Side-chain requirements of a nanobody directed at a MORN repeat protein

The site considered here, on the MORN repeat protein of Schleiferia thermophila, poses a problem of mixed chemistry. Its strands and loops carry aromatic and aliphatic side chains among acids and bases, so a binder must cover nonpolar surface without stranding charged groups away from water.

The target sequence is: MWVTKNAYRPKHPKFSIPKEPFKANELINNHLLYVSTKKFVNYDGSVVIGYMGFYSDGRMIIDNTWEKEMSQTLNERNSFNTASSIGYYTTNGNTIKMEYFLPGDGGRYETREGIIKKDTIILIEKIPQPLRKEIRSDTLVKSSYPLQDN

The starting binder, a 123-residue nanobody, is: QVQLVESGGGLVQAGGSLRLSCAASGRTSSIIYMGWFRQAPGKERESVAAISGDGSDTHYADSVKGRFTISRDNSKNTVYLQMNSLKPEDTAVYYCAAEVRPPYSPYDTDLYWGQGTQVTVSS

Folding the sequences together gives this model.
């Protein structure tokens, strides 16, 4: 299945993050994608890598790619109109708060927080999931892949 | 997106054995962990055993260590719980669970549950 030019979007958006006024934060690069340093291994052994992009107006994207398809995916699903999941973010100093819409099963909103350090965003752990004992954290690193304006 | 169907429960005498099975269907390529929980009457649901998608990582509750073995059949999307040396305290409804990566985010998970299967261990 794939996203058309009108990627998966909520029909009646219910984002709670205040959108106005948004103040750009110079700690965040608004032109390049941030790519996870951790690989996520599926049941069948396939490997997925996550990525995010942040616009200067408070919009964000979040998506993933098969590791073996990363170059193609990050050049194709790299805008607010083409990414599979979108949302909004705010910052306070070096902290970032994100809210994004996950499609599937009727969709849902998720929130996530992180710490901005130079070229990286360190994701703050959510409550551990019941089947895993270890809390997984991840770090996203600014990449050379562009975040496209639309 | 994922459905889980348990089987193998029943009545057994103390010291006996049972093998539970849980077959996953639907979007199974996105499963990252499967496992078993149990709930006895009047008690909270508790973790029993879990296994990662590649099978390299297993976990057991202290109360079942050495008696229960979790395993996977990767070709059939099926997880097993071999329960040996059963005790009356193991009496509970056993639930299969799966943690599944939702589409387009590796950072989040969905949790799916089976219907449960009764295990009764008589003294």
């Amino acid at each position: 299945m794939w996203v058309t030019k009108n990627a998966y979007r909520p029909k009646h958006p219910k984002f709670s993050i205040p959108k106005e006024p948004f103040k750009a934060n110079e700690l965040i690069n608004n032109h390049l994608l941030y790519v996870s340093t951790k690989k996520f291994v599926n049941y069948d052994g396939s490997v997925v890598i996550g990525y995010m992009g942040f616009y200067s107006d408070g919009r964000m994207i979040i998506d993933n790619t098969w590791e073996k398809e990363m170059s193609q995916t990050l050049n194709e699903r790299n805008s607010f109109n083409t990414a599979s999941s979108i949302g909004y973010y705010t910052t306070n100093g070096n902290t970032i708060k994100m809210e994004y819409f996950l499609p599937g099963d009727g969709g849902r909103y998720e929130t996530r927080e992180g710490i901005i350090k130079k070229d990286t965003i360190i994701l703050i752990e959510k409550i551990p999931q019941p089947l895993r004992k270890e809390i997984r954290s991840d770090t996203l690193v600014k990449s050379s892949y562009p975040l496209q304006d639309n | 997106q994922v459905q889980l169907v348990e089987s193998g429960g029943g009545l057994v005498q103390a010291g006996g054995s049972l093998r539970l099975s849980c077959a996953a269907s639907g979007r199974t390529s996105s499963i990252i962990y499967m496992g078993w929980f149990r709930q006895a009457p009047g008690k909270e649901r508790e973790s029993v055993a879990a296994i990662s998608g590649d099978g390299s990582d297993t976990h057991y509750a202290d109360s079942v260590k050495g008696r229960f073995t979790i395993s996977r059949d990767n070709s059939k999307n099926t997880v097993y719980l071999q329960m040996n040396s059963l005790k009356p305290e193991d009496t509970a409804v056993y639930y299969c669970a799966a943690e599944v990566r939702p589409p387009y985010s590796p950072y989040d998970t969905d949790l799916y549950w089976g219907q449960g299967t009764q295990v009764t261990v008589s003294s």

Numbering is sequential along each chain and follows no antibody scheme. All structures are computed, and each effect comes from comparing predicted interfaces rather than from measurement.

At the outset, the binder's CDR3 loop lies across the target's strands, CDR1 meets target Y43, and binder Y33, F37 and A50 gather around target L131. In each round, a script makes substitutions in the working design, the best sequence so far.

1. The sequence containing R101S/Y107R/Y112S is predicted to bind far more loosely and is discarded. In the starting design, these CDR3 residues hydrogen-bond to target N42, S36 and D105 respectively, and binder Y107 lies among target F40, M52, I62 and L123. The variant cannot be placed reliably. An arginine may be ill suited to that nonpolar pocket beside target R112, although any of the substitutions could contribute.

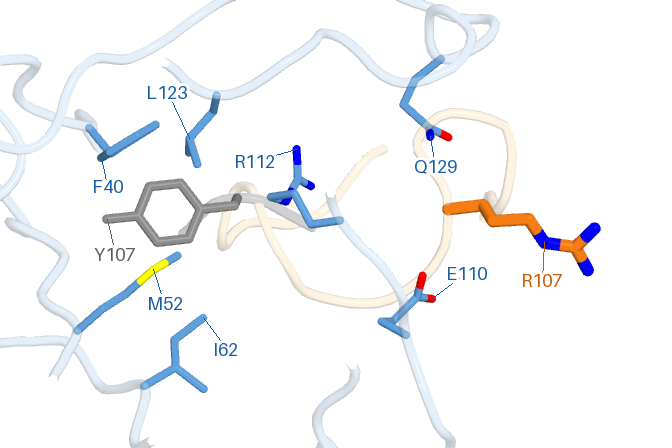
Y107R laid onto the earlier pose, with the old side chain in gray, the new in orange and target residues, including F40, M52, I62 and R112, in blue. These views use one predicted model apiece and draw its polar contacts as dashes; a bond that most other predictions lack is treated as absent in the text.

2. Grafting P106L/Y107K/Y112R onto the working design greatly loosens its predicted grip, so the starting sequence stays. Binder P106 originally rests against target F40, G50 and N64, but no dependable complex emerges for the variant. As before, a cation replaces the ring at binder position 107 and Y112 is removed, so the shared cause, if there is one, could lie at either position.

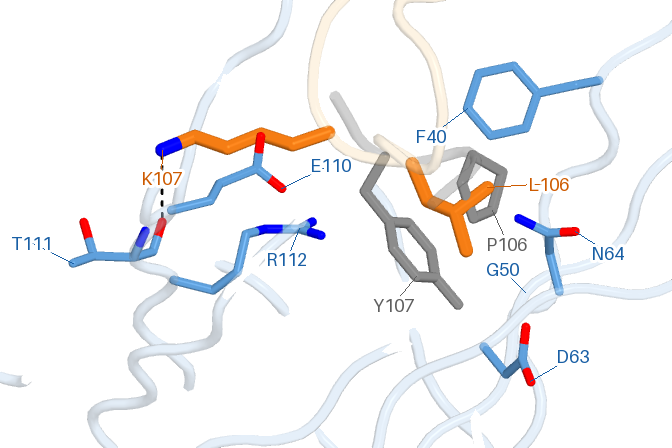
Y107K and P106L near target F40, G50, N64 and R112.

3. With Y104E/Y107W in CDR3, modelled binding rises, and the variant becomes the working design. Binder W107 gives up the tyrosine's hydrogen bond to target S36, forms one to D138 and extends the packing to Y51 and L140. Binder E104 keeps contact with target S84 and P103 and adds S85. The larger indole plausibly fills the pocket better while offering its NH to an acid, though the two substitutions are not separated.

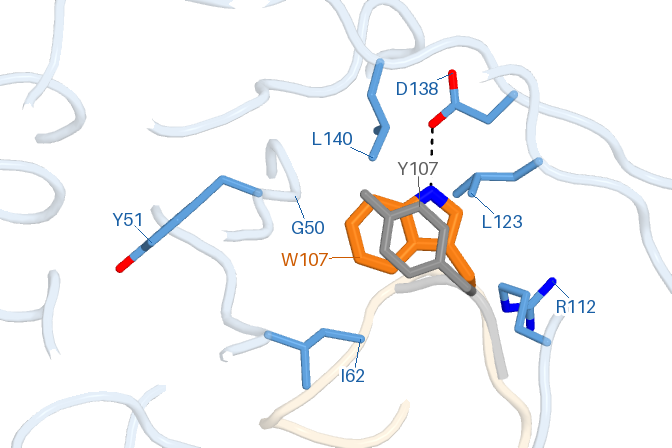
Y107W among target Y51, I62, L123, D138 and L140.

4. For S105F/P106V, the computed consequence is much worse binding, and neither is kept. Binder S105 touches target I62, whereas the phenylalanine lies against target L102 and R108. Binder V106 has the same partners as the proline, while binder E99 loses its hydrogen bond to the backbone of target L131. The contacts hardly explain so large a loss; an altered CDR3 conformation is one possibility.

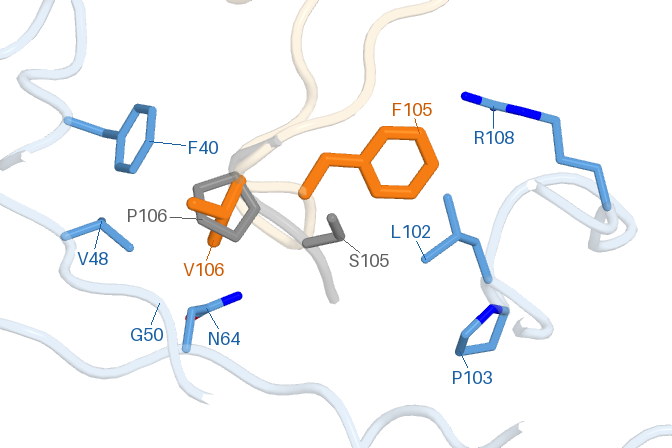
P106V and S105F with target F40, G50, N64, L102 and R108.

5. The sequence containing I31L/L111Y is expected to bind about as tightly as the working design, which is retained. In CDR1, L31 loses the isoleucine's contact with target Y43. In CDR3, Y111 replaces a marginal contact with packing against target P130 and a hydrogen bond to Q129. The changes may offset each other, or both may matter little.

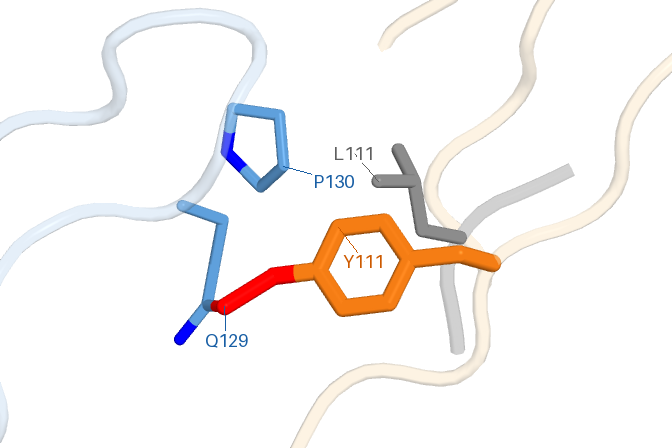
L111Y beside target Q129 and P130.

6. Adding S29Q/E99I/P106T loosens the predicted grip, and the set is dropped. Binder Q29 in CDR1 preserves the main-chain hydrogen bond to target Y43. In CDR3, I99 lies along target Q129, P130 and L131 but cannot reproduce the glutamate's hydrogen bond to the L131 backbone, while binder T106 trades target N64 for V48. Losing either that bond or the proline's rigidity could account for the decline.

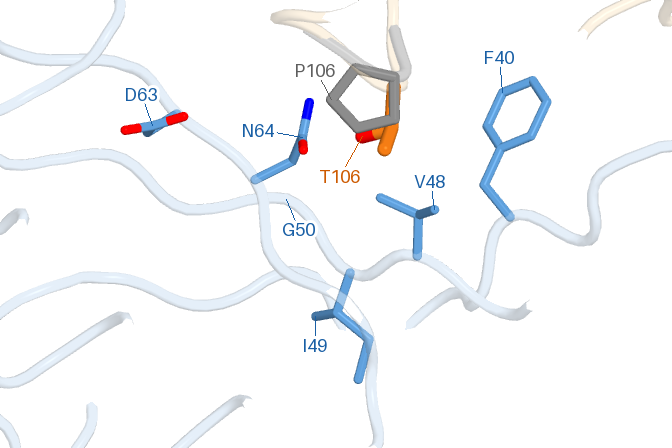
P106T near target F40, V48, G50 and N64.

7. With I32W/R101N/T109L, modelled binding drops, and the working design stands. Binder W32 in CDR1 reaches target F40 and R136, where the isoleucine only grazed R132. In CDR3, however, the shorter N101 loses the hydrogen bond to target N42, and L109 lacks the hydroxyl that bonded to target Q129. The new aromatic packing apparently does not repay these polar losses.

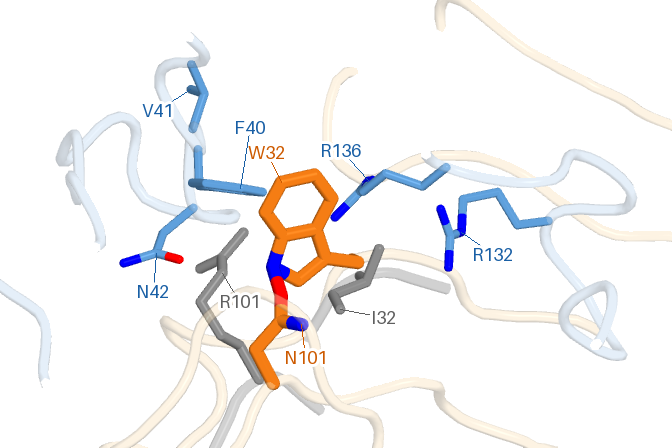
I32W and R101N with target F40, N42, R132 and R136.

8. The predicted consequence of Y33D/P106G is far weaker binding, and the pair is rejected. No trustworthy pose is obtained. Aspartate removes the CDR1 ring that covered target L131 and R132, while glycine removes the CDR3 ring that met target F40 and frees the backbone. Lost nonpolar surface and added flexibility are both reasonable explanations.

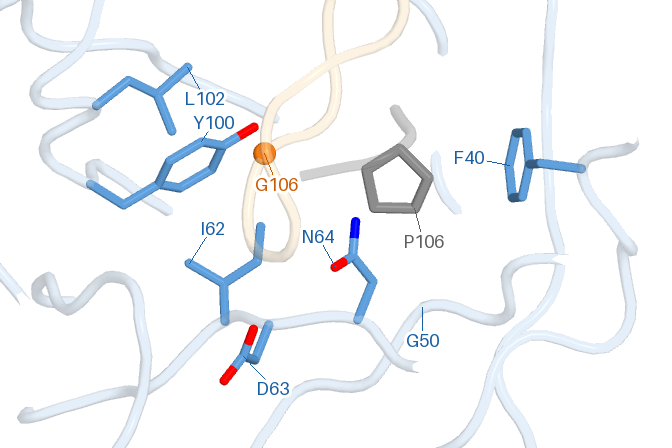
P106G laid onto the earlier pose, near target F40, G50, I62 and N64.

9. The sequence containing I32W/P106Y binds with essentially unchanged predicted tightness and is not adopted. Binder W32 again meets target F40 and R136. Binder Y106 adds packing with target S36, V48 and I49 and hydrogen-bonds to the backbone of K38 and F40. Meanwhile, binder E99 and R101 lose their hydrogen bonds to target L131 and N42. Position 106 can thus accommodate a large ring in this combination, but the gains seem to be cancelled elsewhere.

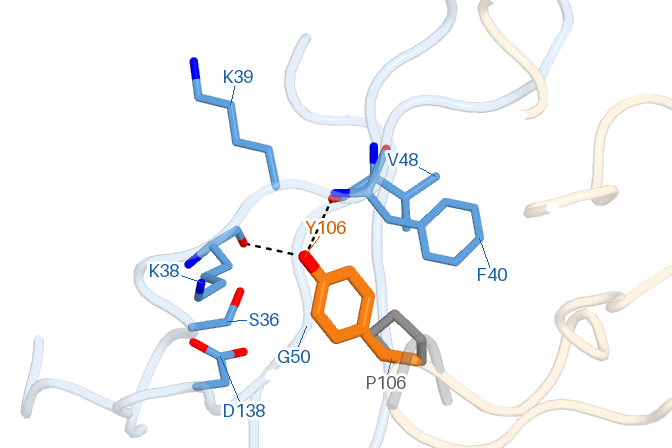
P106Y among target S36, K38, F40 and V48.

10. Grafting P102A/S105R/D108E onto CDR3 sharply loosens the predicted grip, and the variant, which has no well-defined placement, is set aside. In the working design, binder P102 makes only glancing contacts and S105 touches target I62. Binder D108 hydrogen-bonds to target Y100 and pairs with R112, close to the like-charged E110. A longer acid might upset that balance, and arginine at 105 may be too bulky, as phenylalanine may have been.

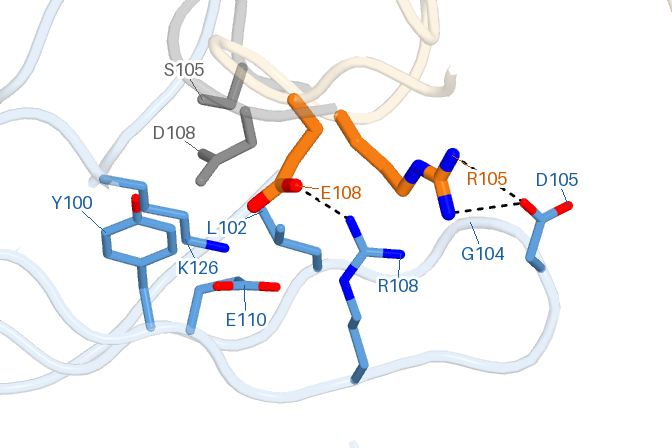
D108E and S105R with target Y100, L102, R108 and E110.

11. With A98L/D110V in CDR3, modelled binding drops steeply, and neither substitution is carried forward. Binder residue 98 only brushes target L131 as either alanine or leucine. Valine at 110 abolishes the salt bridge to target R108, and binder E99 loses its hold on target L131. The missing charge pair is the most evident explanation, although the larger leucine could also disturb the base of the loop.

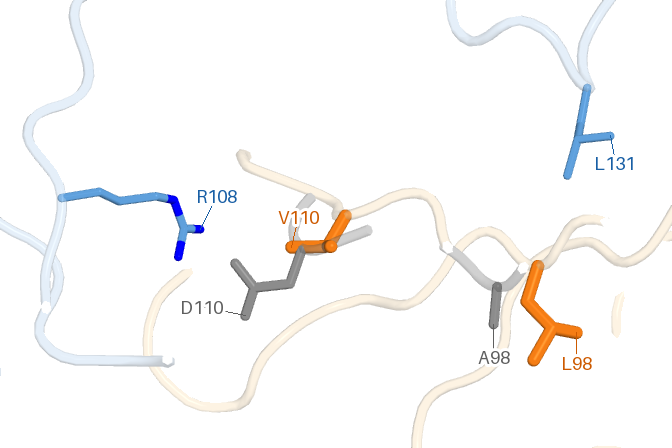
D110V and A98L with target R108 and L131.

12. For S52N/P102L, computed binding holds roughly level, leaving the working design as it is. Binder residue 52 in CDR2 makes no persistent contact in either form. The new CDR3 leucine settles against target R108, which the proline only skimmed, but binder E99 again loses target L131. Both positions appear tolerant of these replacements, with no net advantage.

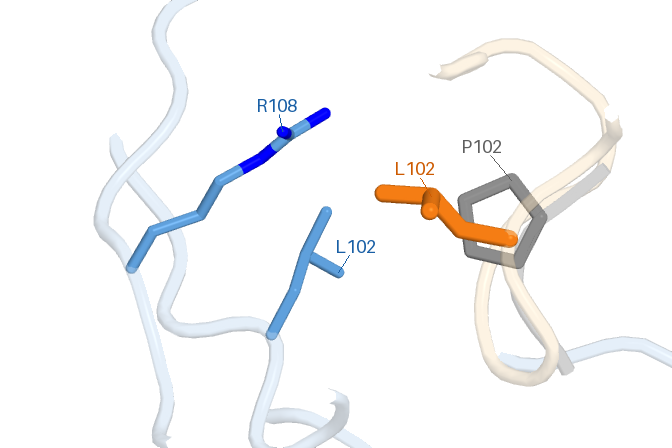
Binder P102L beside target L102 and R108.

13. The sequence containing S29P/I32S/P106E is predicted to bind much more loosely and is discarded. Its position on the target is unresolved. Binder I32 had little contact to lose, but proline at 29 could disrupt the main-chain hydrogen bond with target Y43. Glutamate at 106 would bring a charge against target F40 and G50, where shedding its water is probably costly.

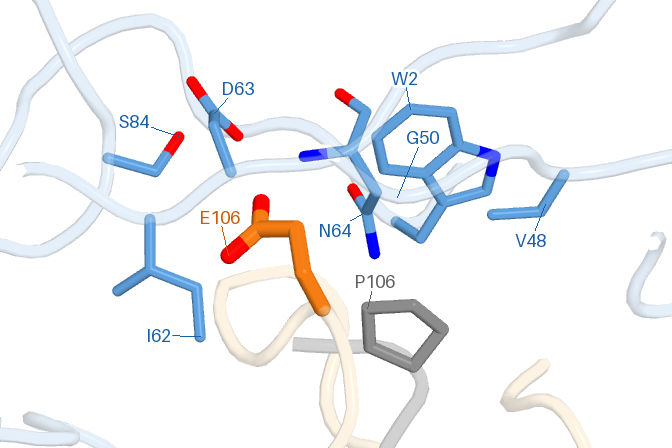
P106E laid onto the earlier pose, near target V48, G50, I62 and D63.

14. Grafting S29I/G53A/E104S onto the working design improves its predicted grip, and all three are carried forward. Binder I29 exchanges a main-chain hydrogen bond for packing against target N42, Y43 and D44. In CDR2, A53 also meets target Y43, while framework R72 leaves it. Binder S104 hydrogen-bonds to target S85 and pairs backbone to backbone with D63. Nonpolar cover for the target tyrosine and a closer approach by the small serine may both help.

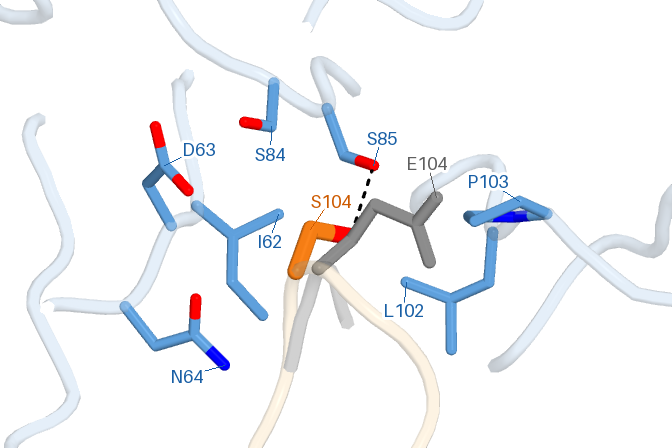
E104S with target D63, S84, S85 and P103.

15. With E99Y/D108L/L111V in CDR3, modelled binding falls greatly, and the variant is rejected without yielding a credible complex. Binder L111 had scarcely reached target P130, but binder E99 and D108 formed salt bridges with target R132 and R112 and hydrogen bonds with L131 and Y100. Neutral replacements cannot preserve those charge pairs, which suggests that at least one of the acids is important.

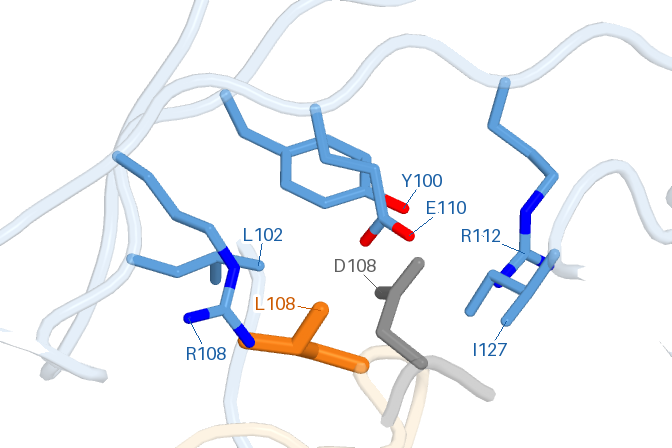
D108L near target Y100, L102, E110 and R112.

16. The computed consequence of A53G/R101P/W107Y is weaker binding, so the working design is kept. Binder Y107 lacks the tryptophan's contacts with target Y51, D138 and L140. Binder P101 touches target W2 but forfeits the hydrogen bond to N42. Binder G53 retains little contact with target Y43, and binder I29 loses its packing too. The result fits a benefit from the earlier substitutions at 53 and 107 without isolating either.

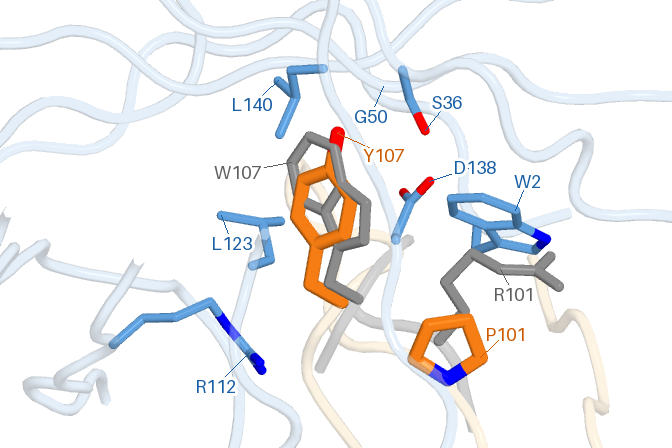
W107Y and R101P with target W2, S36, D138 and L140.

17. The sequence containing I32Q/A53I is predicted to bind more tightly and becomes the working design. Binder I53 presents a larger aliphatic side chain to target Y43, and binder Q32 lightly touches target V41 and N42 instead of R132. Binder S105 also regains target I62. Fuller coverage of the tyrosine is a plausible cause, but the contacts change too little to settle the matter.

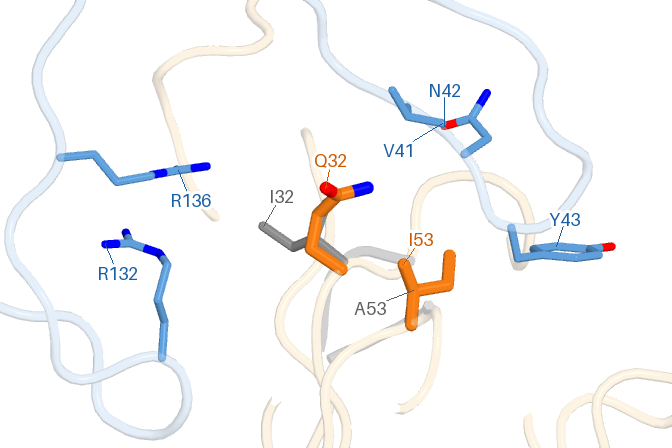
A53I and I32Q with target V41, N42, Y43 and R132.

The best design overall comes from round 17 and carries S29I/I32Q/G53I/Y104S/Y107W relative to the start. It is predicted to bind far better than the starting nanobody, with moderate confidence in the modelled interface.

Its sequence is: QVQLVESGGGLVQAGGSLRLSCAASGRTISIQYMGWFRQAPGKERESVAAISIDGSDTHYADSVKGRFTISRDNSKNTVYLQMNSLKPEDTAVYYCAAEVRPPSSPWDTDLYWGQGTQVTVSS

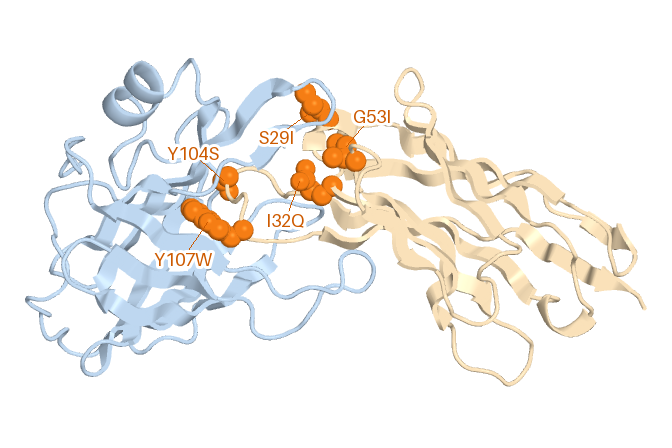
The final complex, with the target in pale blue, the binder in pale orange and side chains that differ from the start as orange spheres.

The predictions favor an interface carried mainly by CDR3, although every preference is inferred from combined substitutions. Binder position 107 suits tryptophan, which packs among target M52, I62, L123 and L140 and hydrogen-bonds to D138. Small serines suit binder 104 and 105, and 106 suits proline, with tyrosine tolerated in one combination. Around this core, the favored design keeps aspartates at binder 108 and 110 for target R112 and R108, glutamate at 99 for the backbone of target L131, and arginine at 101 for target N42. Outside CDR3, it places aliphatic side chains at binder 29 and 53 against target Y43 and retains binder Y33 and F37 against target L131.

The predictions disfavor combinations that put charge at binder 106 or 107, add bulk at 105, replace the rings at 33 and 106 with small residues, or trade the CDR3 acids for nonpolar side chains. Extra packing tends to bring no predicted gain when it costs the polar contacts that surround the core.